Student: What is the target, and where is its binding site?

Tutor: It is a CRM domain-containing protein from Deltaproteobacteria, possibly just one domain of it. The site spans several helices and neighboring loops, mixing hydrophobic and charged side chains.

Student: Here is the target: MSIERAHVGLVQRLSPNLTGRQRRQLRGLAHELHAVVTIGHSGVTTGVIGSLHDALAAHELVKVKFLDTCEEDLSEAAALITQRTSSSLVQKIGHVLVIYRPDPDEPKLQLVSPK

And here is the starting design, an 80-residue minibinder: SEREARLRRIAEALIADVEAAAPLLDALSDDELDRLADIVHEILAERAARASSRRERRRYYRLAVRIRTRIYEVIKARQQ

A model of the two together, with the target as the first chain:
């Protein structure tokens, strides 16, 4: 088995696993959020990733807005962001991403059971 | 490359003991720190794949989050 194939499967195991029901719950909670990180023409920079780490540590559930001047494809940006922050994508709509990363030890948000 | 080999050694040191290895981060550029974060992720993802228990996999996840957070704290501190 090549290292590349094993590696692809591993990337998803280092982010929160969410059920469809938990994703729906999180999308509902995100409705009332304001974007806490805005991404402009420079795209997903190292500084943006640092800001996202801070926002995730503070809020666990984070709304990210992309300005019209940003040239990055939103799907590619979502993959990069979730990989770099160990977060899960909850929603991708229009120019907005919603991402989630609970505190590994003491989650602040109470998710529905994974039934 | 020699740069990648050095970064990998630092990554393994961080995984073994984050606090003991943290001073090594000060000498790295922001680009090297960003690459280092990816190398740590790759190592821990590989170890998680070979882990025999859910508890062990969760430990690797927690460590990955901790180390990446520490690296980006260093980058942010430089931006003032």
């Amino acid at each position: 088995m090549s290292i590349e194939r094993a590696h692809v499967g591993l990337v998803q195991r280092l982010s929160p696993n969410l059920t469809g029901r938990q994703r729906r719950q999180l999308r509902g909670l995100a409705h009332e959020l304001h974007a806490v990180v805005t991404i402009g023409h420079s795209g997903v920079t190292t500084g943006v990733i640092g800001s996202l780490h801070d926002a995730l540590a503070a809020h666990e559930l984070v709304k990210v807005k992309f300005l019209d001047t940003c040239e990055e494809d939103l799907s590619e940006a979502a993959a990069l962001i979730t990989q770099r922050t160990s977060s899960s994508l909850v929603q991708k709509i229009g120019h907005v991403l919603v991402i989630y990363r609970p505190d590994p030890d003491e989650p602040k948000l109470q998710l529905v059971s994974p039934k | 490359s020699e740069r990648e080999a050095r970064l990998r050694r630092i990554a393994e040191a961080l995984i073994a003991d984050v606090e003991a290895a943290a001073p090594l981060l000060d000498a790295l550029s922001d680009d090297e720190l960003d690459r280092l974060a990816d190398i740590v992720h790759e190592i821990l993802a590989e170890r998680a794949a070979r882990a025999s228990s859910r508890r062990e996999r969760r430990r690797y996840y927690r460590l990955a989050v901790r180390i990446r957070t520490r690296i980006y704290e260093v980058i942010k501190a430089r931006q003032q």

How do they meet?

Tutor: Every structure and verdict here comes from computation, with no affinity measured. The binder's third helix lies against target L10 and L14 and offers two aspartates to target R84. Its fourth runs from the target loop around P104 to the helix carrying T46, G50, H53 and D54. Replacements are always in the binder, and each design is built on and compared with the baseline, the best so far.

Student: What does Y61M/V65L/K76Q do?

Tutor: It gives a poorer predicted binder, with no reliable placement on the target. Binder Y61 lay against target L14, S15, P16 and P104, V65 touched target R101, and K76 formed a salt bridge with target D54. Glutamine cannot supply that charge, though any of the replacements could be responsible.

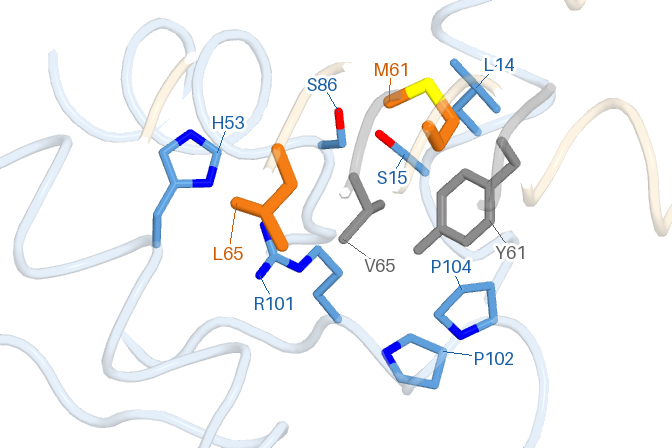
Y61M and V65L near target L14, R101 and P104, with old side chains gray, new ones orange and target residues blue. These views use one predicted model apiece and draw its polar contacts as dashes; a bond that most other predictions lack is treated as absent in the text.

Student: And E42Y/E46S?

Tutor: The predicted effect is neutral. Neither position holds a lasting contact with the target, before or after, which may explain the tolerance. Binder I75 loses touch with target T46 at no evident cost.

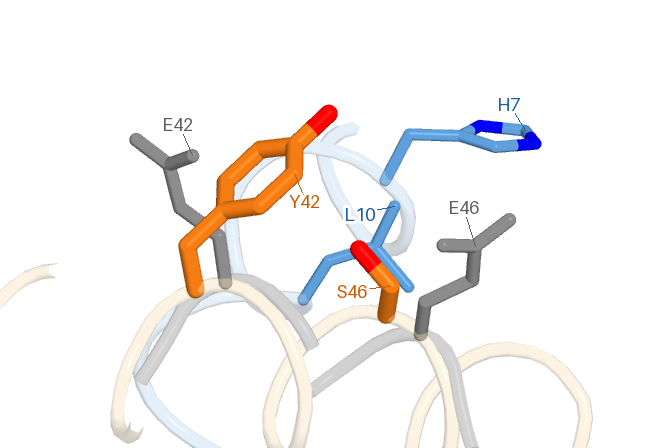
E42Y and E46S beside target H7 and L10.

Student: How does E42R/R62D/A64M fare?

Tutor: The calculation disfavors it and finds no dependable pose. Binder R62 rested on target P104 and paired with D105, so aspartate would put like charges together. That is a plausible cause, but the other replacements are not cleared.

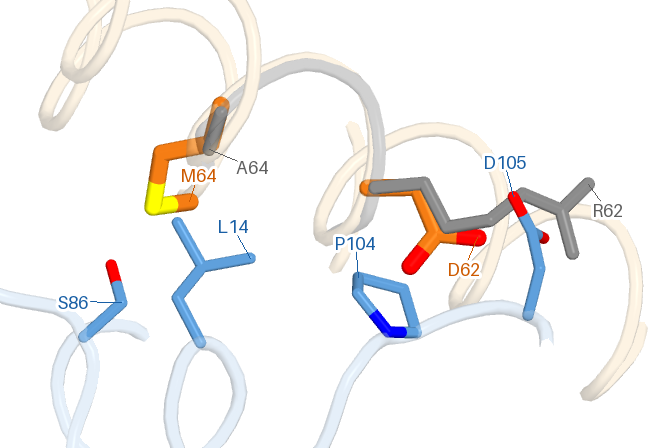
R62D and A64M near target L14, P104 and D105, with the variant laid onto the earlier design's pose.

Student: What about Y61R/R68A?

Tutor: It comes out about level with the baseline. Binder R61 keeps tyrosine's contacts with target L14, S15 and P16, but loses P104 and a hydrogen bond to the S86 backbone. Binder A68 only grazes target H53 and gives up arginine's hydrogen bond to the target R84 backbone. Removing a positive charge near R84 may compensate.

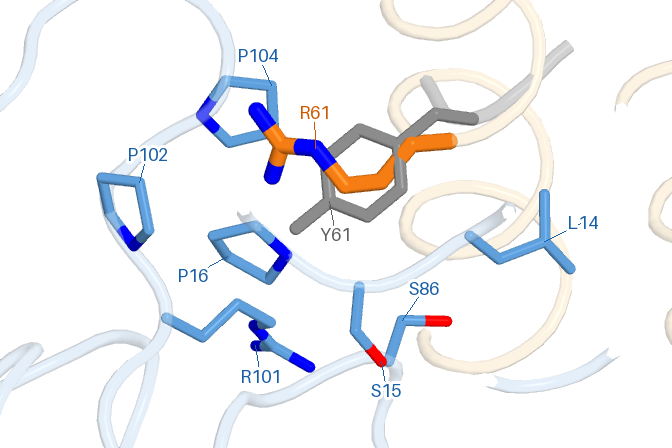
Y61R near target L14, S15 and P16.

Student: What happens with D38E/E42N?

Tutor: The prediction hardly moves. Binder D38's salt bridge to target R84 disappears although glutamate keeps the charge, and binder N42 just brushes target V11. That bridge seems dispensable here.

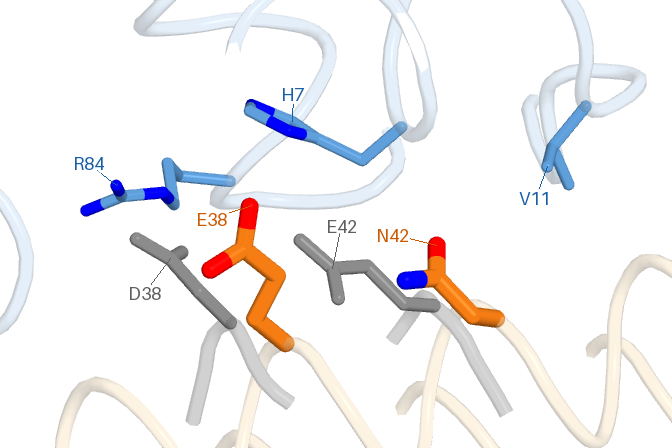
D38E and E42N with target H7, V11 and R84.

Student: And E42A/Y61V/R68E?

Tutor: The predicted effect is negative, and the binder's position becomes uncertain. Valine probably lacks the reach of binder Y61 toward target L14 through P16, while glutamate reverses the charge where binder R68 met target H53 and R84. Their contributions cannot be separated.

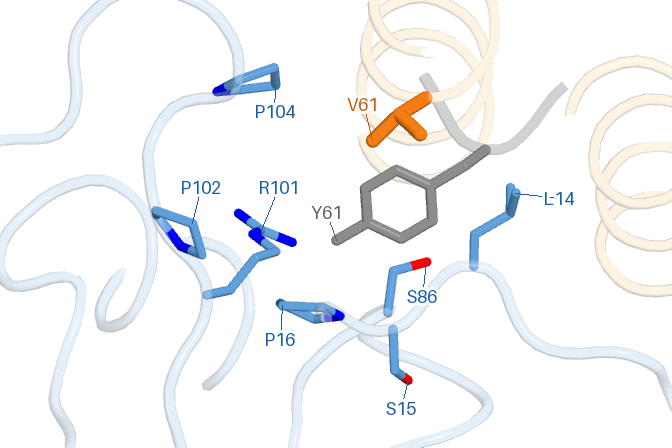
Y61V near target L14, P16 and P104.

Student: What comes of D34M/H41L/A64Y?

Tutor: This is a poorer predicted binder, with no trustworthy pose. Methionine cannot keep binder D34's salt bridge to target R84. Binder H41 lay on target L14 and A64 skimmed it, so a bulky tyrosine at 64 might crowd that spot.

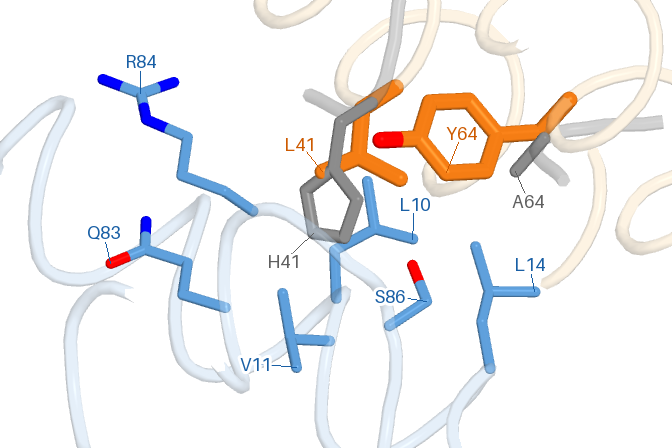
H41L and A64Y near target V11, L14 and R84.

Student: How about H41L/Y61R/E73R?

Tutor: The calculation favors it, and it becomes the baseline. Binder L41 covers target V11 as well as L14, a good hydrophobic match. Binder R61 hydrogen-bonds to the backbone of target R13 and L14. Position 73, previously without a stable partner, now forms a salt bridge to target D54. Binder D34 also gains target T46, while binder R68 loses its packing against target H53. All three replacements carry forward, with the credit shared.

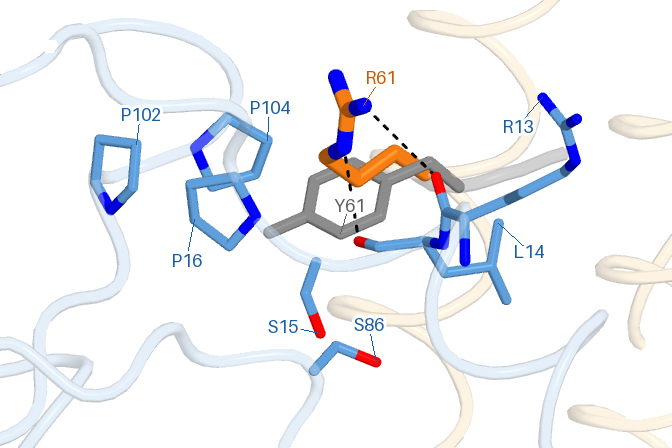
Y61R beside target R13 and L14.

Student: From there, what does L41N/E42I/Y72A do?

Tutor: It is a far poorer predicted binder, with no settled pose. Binder Y72 spread across target T46, I49, G50 and H53 and hydrogen-bonded to R84, which alanine cannot do. Asparagine also brings a polar group toward target V11 and L14, and binder E42 had been touching target H7. Lost packing is a likely explanation.

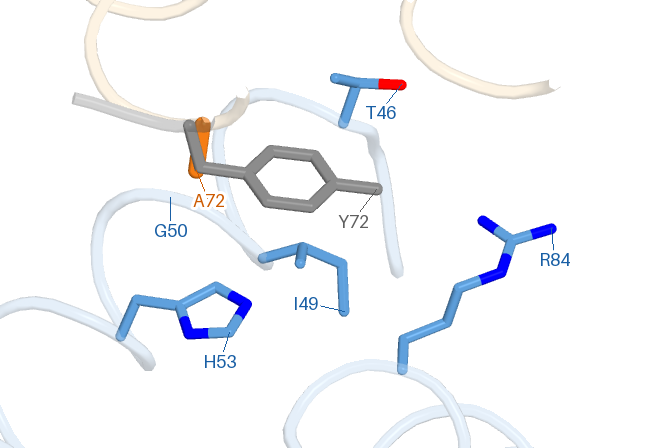
Y72A facing target T46, I49, G50 and H53.

Student: And R61S/R73K?

Tutor: The predicted effect is negative. Binder S61 retains the backbone hydrogen bond to target L14 but loses R13. Binder K73 does not maintain the bridge to target D54, and binder R62 loses its bridge to target D105. Arginine's reach and multiple hydrogen-bond donors may matter beyond its charge.

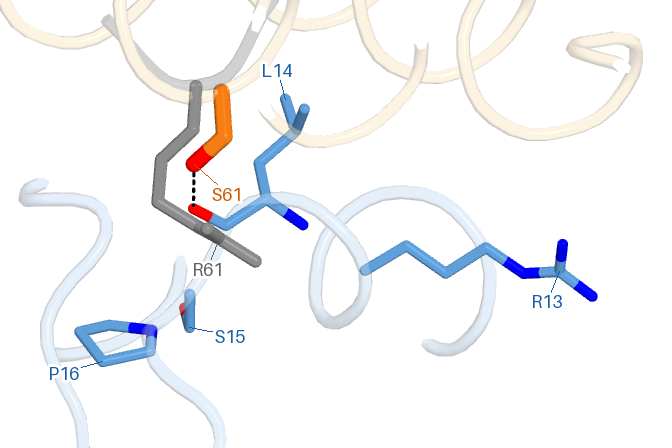
R61S beside target R13 and L14.

Student: What about D38S/A45Q/A64F?

Tutor: It is strongly disfavored, and no convincing complex emerges. Binder A45 sat against target L10 and L14, where glutamine may be too large and polar. Phenylalanine adds bulk near that same L14, and serine gives up the charge that paired with target R84.

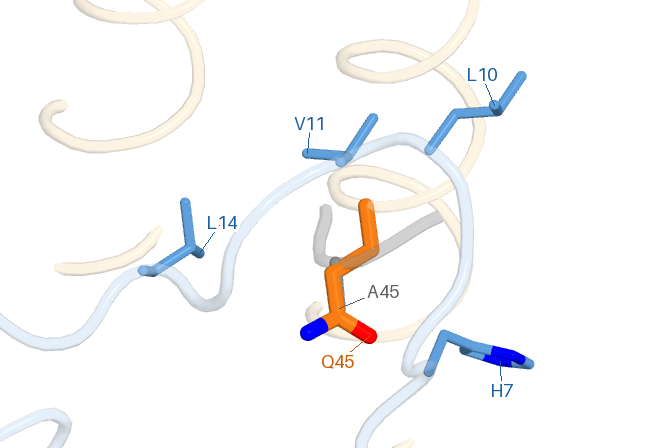
A45Q near target L10, V11 and L14.

Student: How does A45F/R61A fare?

Tutor: The predicted effect is large and negative, leaving the pose unresolved. Phenylalanine suits target L10 and L14 chemically but may not fit alanine's space. Binder position 61 also loses the arginine that reached the backbone of target R13 and L14, so crowding is only one explanation.

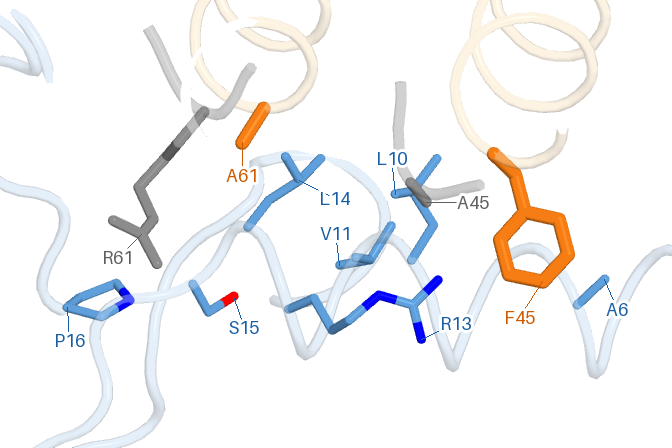
A45F and R61A near target L10, R13 and L14.

Student: And D34M/T69S/Y72K?

Tutor: That gives a much poorer predicted binder, without a reliable pose. Binder D34 contacted target T46 and R84, and binder T69 hydrogen-bonded to target H53. I suspect the lysine most, since a flexible, charged chain is an unlikely substitute for a ring lying across target I49 and G50.

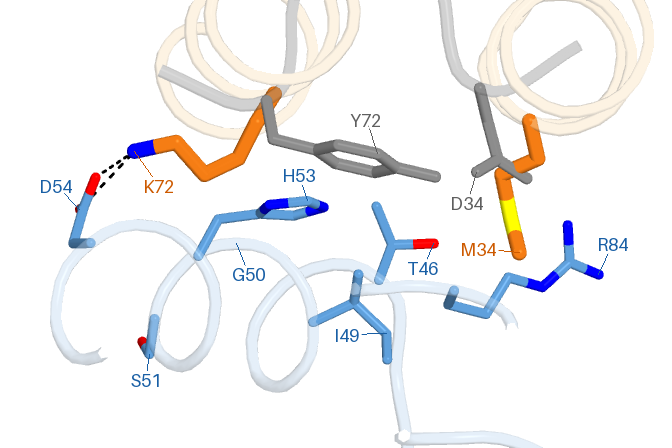
Y72K and D34M near target T46, G50, H53 and R84.

Student: What does D34M/K76R do?

Tutor: The calculation shows no clear preference, so neither is kept. Binder M34 touches target M1 and T46 but loses the R84 bridge. Binder R76 keeps lysine's bridge to target D54 and adds packing on G50. Gains and losses may cancel, and D34M alone seems unlikely to explain the earlier setbacks.

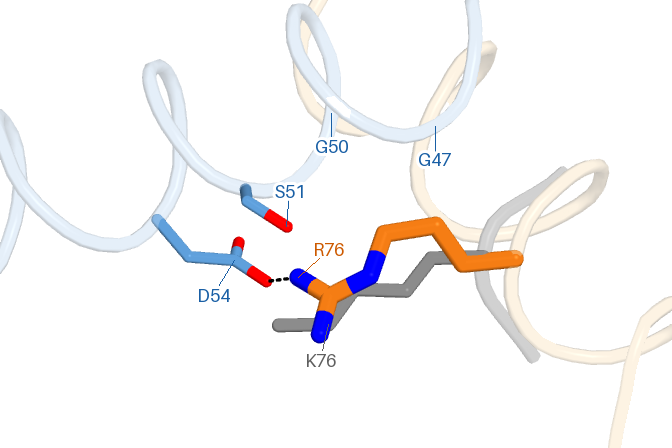
K76R beside target G50 and D54.

Student: What about L41H/L44P?

Tutor: It is heavily disfavored, and the binder cannot be placed with confidence. Histidine returns where binder L41 covered target V11 and L14. Binder L44 only grazed target L14, so proline's harm, if any, probably comes from disrupting the third helix.

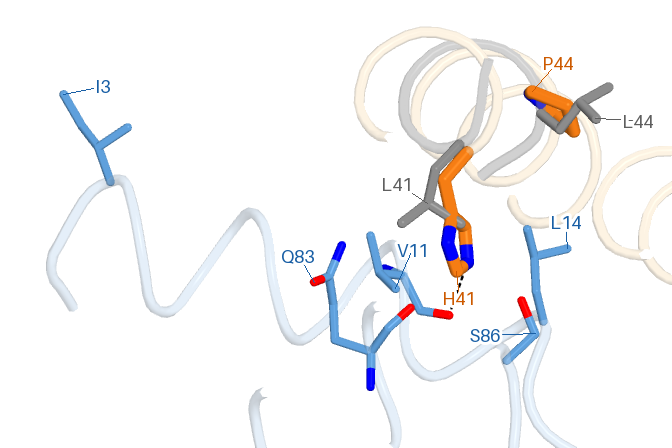
L41H and L44P near target V11 and L14.

Student: And R61F/V65L?

Tutor: The predicted effect is negative, with an uncertain pose. Phenylalanine's side chain cannot hydrogen-bond to the target R13 and L14 backbone as binder R61 did. Binder V65 fitted against target R101 and P104. Both designs containing V65L lose ground, but both also alter position 61.

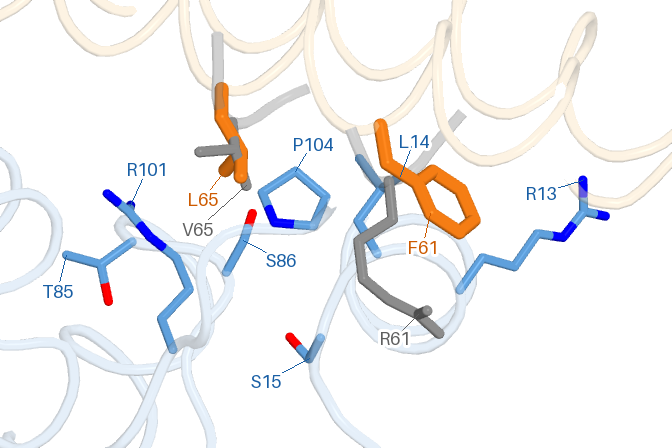
R61F and V65L near target R13, L14, R101 and P104.

Student: How does E42R/R61H/Y72F come out?

Tutor: As a far poorer predicted binder, lacking a dependable pose. Phenylalanine keeps binder Y72's ring but drops the hydroxyl, its likely link to target R84. Histidine has less reach than binder R61, and position 42 reverses charge beside target H7. No single cause is isolated.

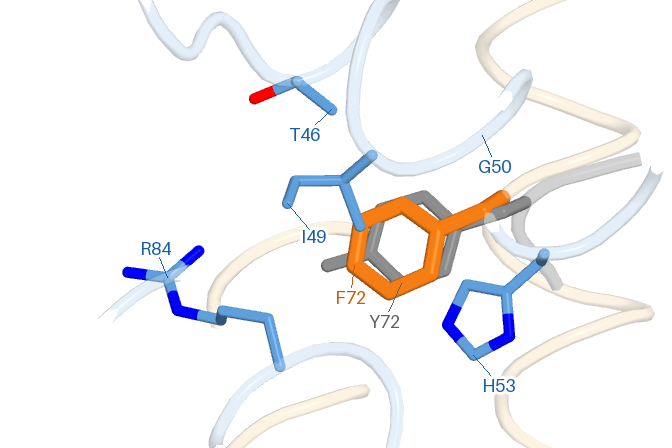
Y72F near target I49, H53 and R84.

Student: What happens with T69P/K76R?

Tutor: The calculation strongly favors it, and both replacements join the baseline. Binder P69 packs against target H53, where threonine made a hydrogen bond. Binder R76 adds contact with target G50 and keeps the D54 bridge. Binder D34 and E46 gain hydrogen bonds to target T46 and H7 respectively, while binder L41 leaves target L14. Proline often strains a helix, but might adjust this one usefully. K76R made little difference alongside D34M, which points toward proline without isolating it.

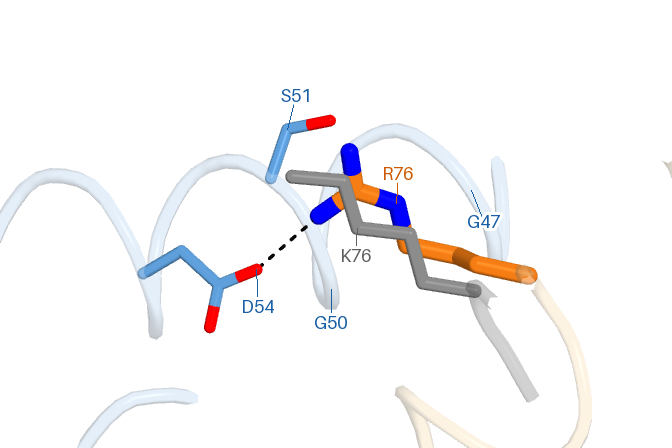
K76R with target G50, S51 and D54.

Student: Which design is best overall?

Tutor: That one, which is the start plus H41L/Y61R/T69P/E73R/K76R. It is a far better predicted binder than the start, with a confidently modelled interface.

Its sequence is: SEREARLRRIAEALIADVEAAAPLLDALSDDELDRLADIVLEILAERAARASSRRERRRYRRLAVRIRPRIYRVIRARQQ

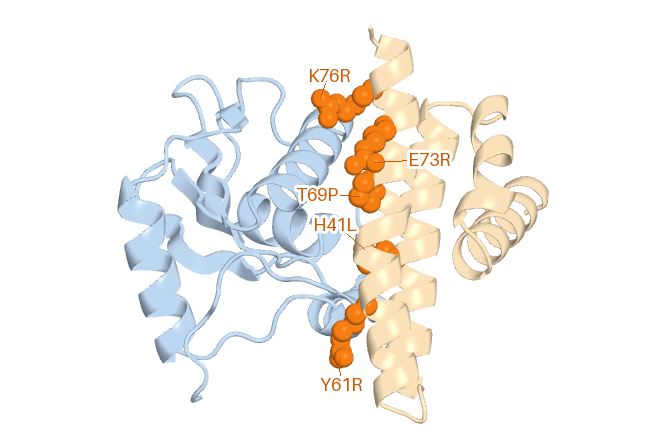
The final complex, with the target pale blue, the binder pale orange and side chains that differ from the start as orange spheres.

Student: So what does this target want from a binder?

Tutor: The predictions favor hydrophobic packing supported by well-placed charges. On the binder's third helix, that means leucine at 41 against target V11 and a small alanine at 45 against target L10, V11 and L14. Binder D34, D38 and E46 add polar contacts with target T46, R84 and H7 respectively, though each can be replaced in some designs.

On the fourth helix, the predictions favor tyrosine at 72 across target T46, I49, G50 and H53, proline at 69 against H53, and valine at 65 by R101 and P104. Binder arginines do much of the rest: 73 and 76 pair with target D54, 62 and 66 with the acidic loop at target D103 and D105, and 61 reaches the target R13 backbone.

Disfavored designs include those with bulk at binder 45 or 64, polar residues at 41, proline at 44, acids at 62 or 68, or anything replacing Y72. These always come with other replacements, so they are patterns to avoid rather than individually proven faults.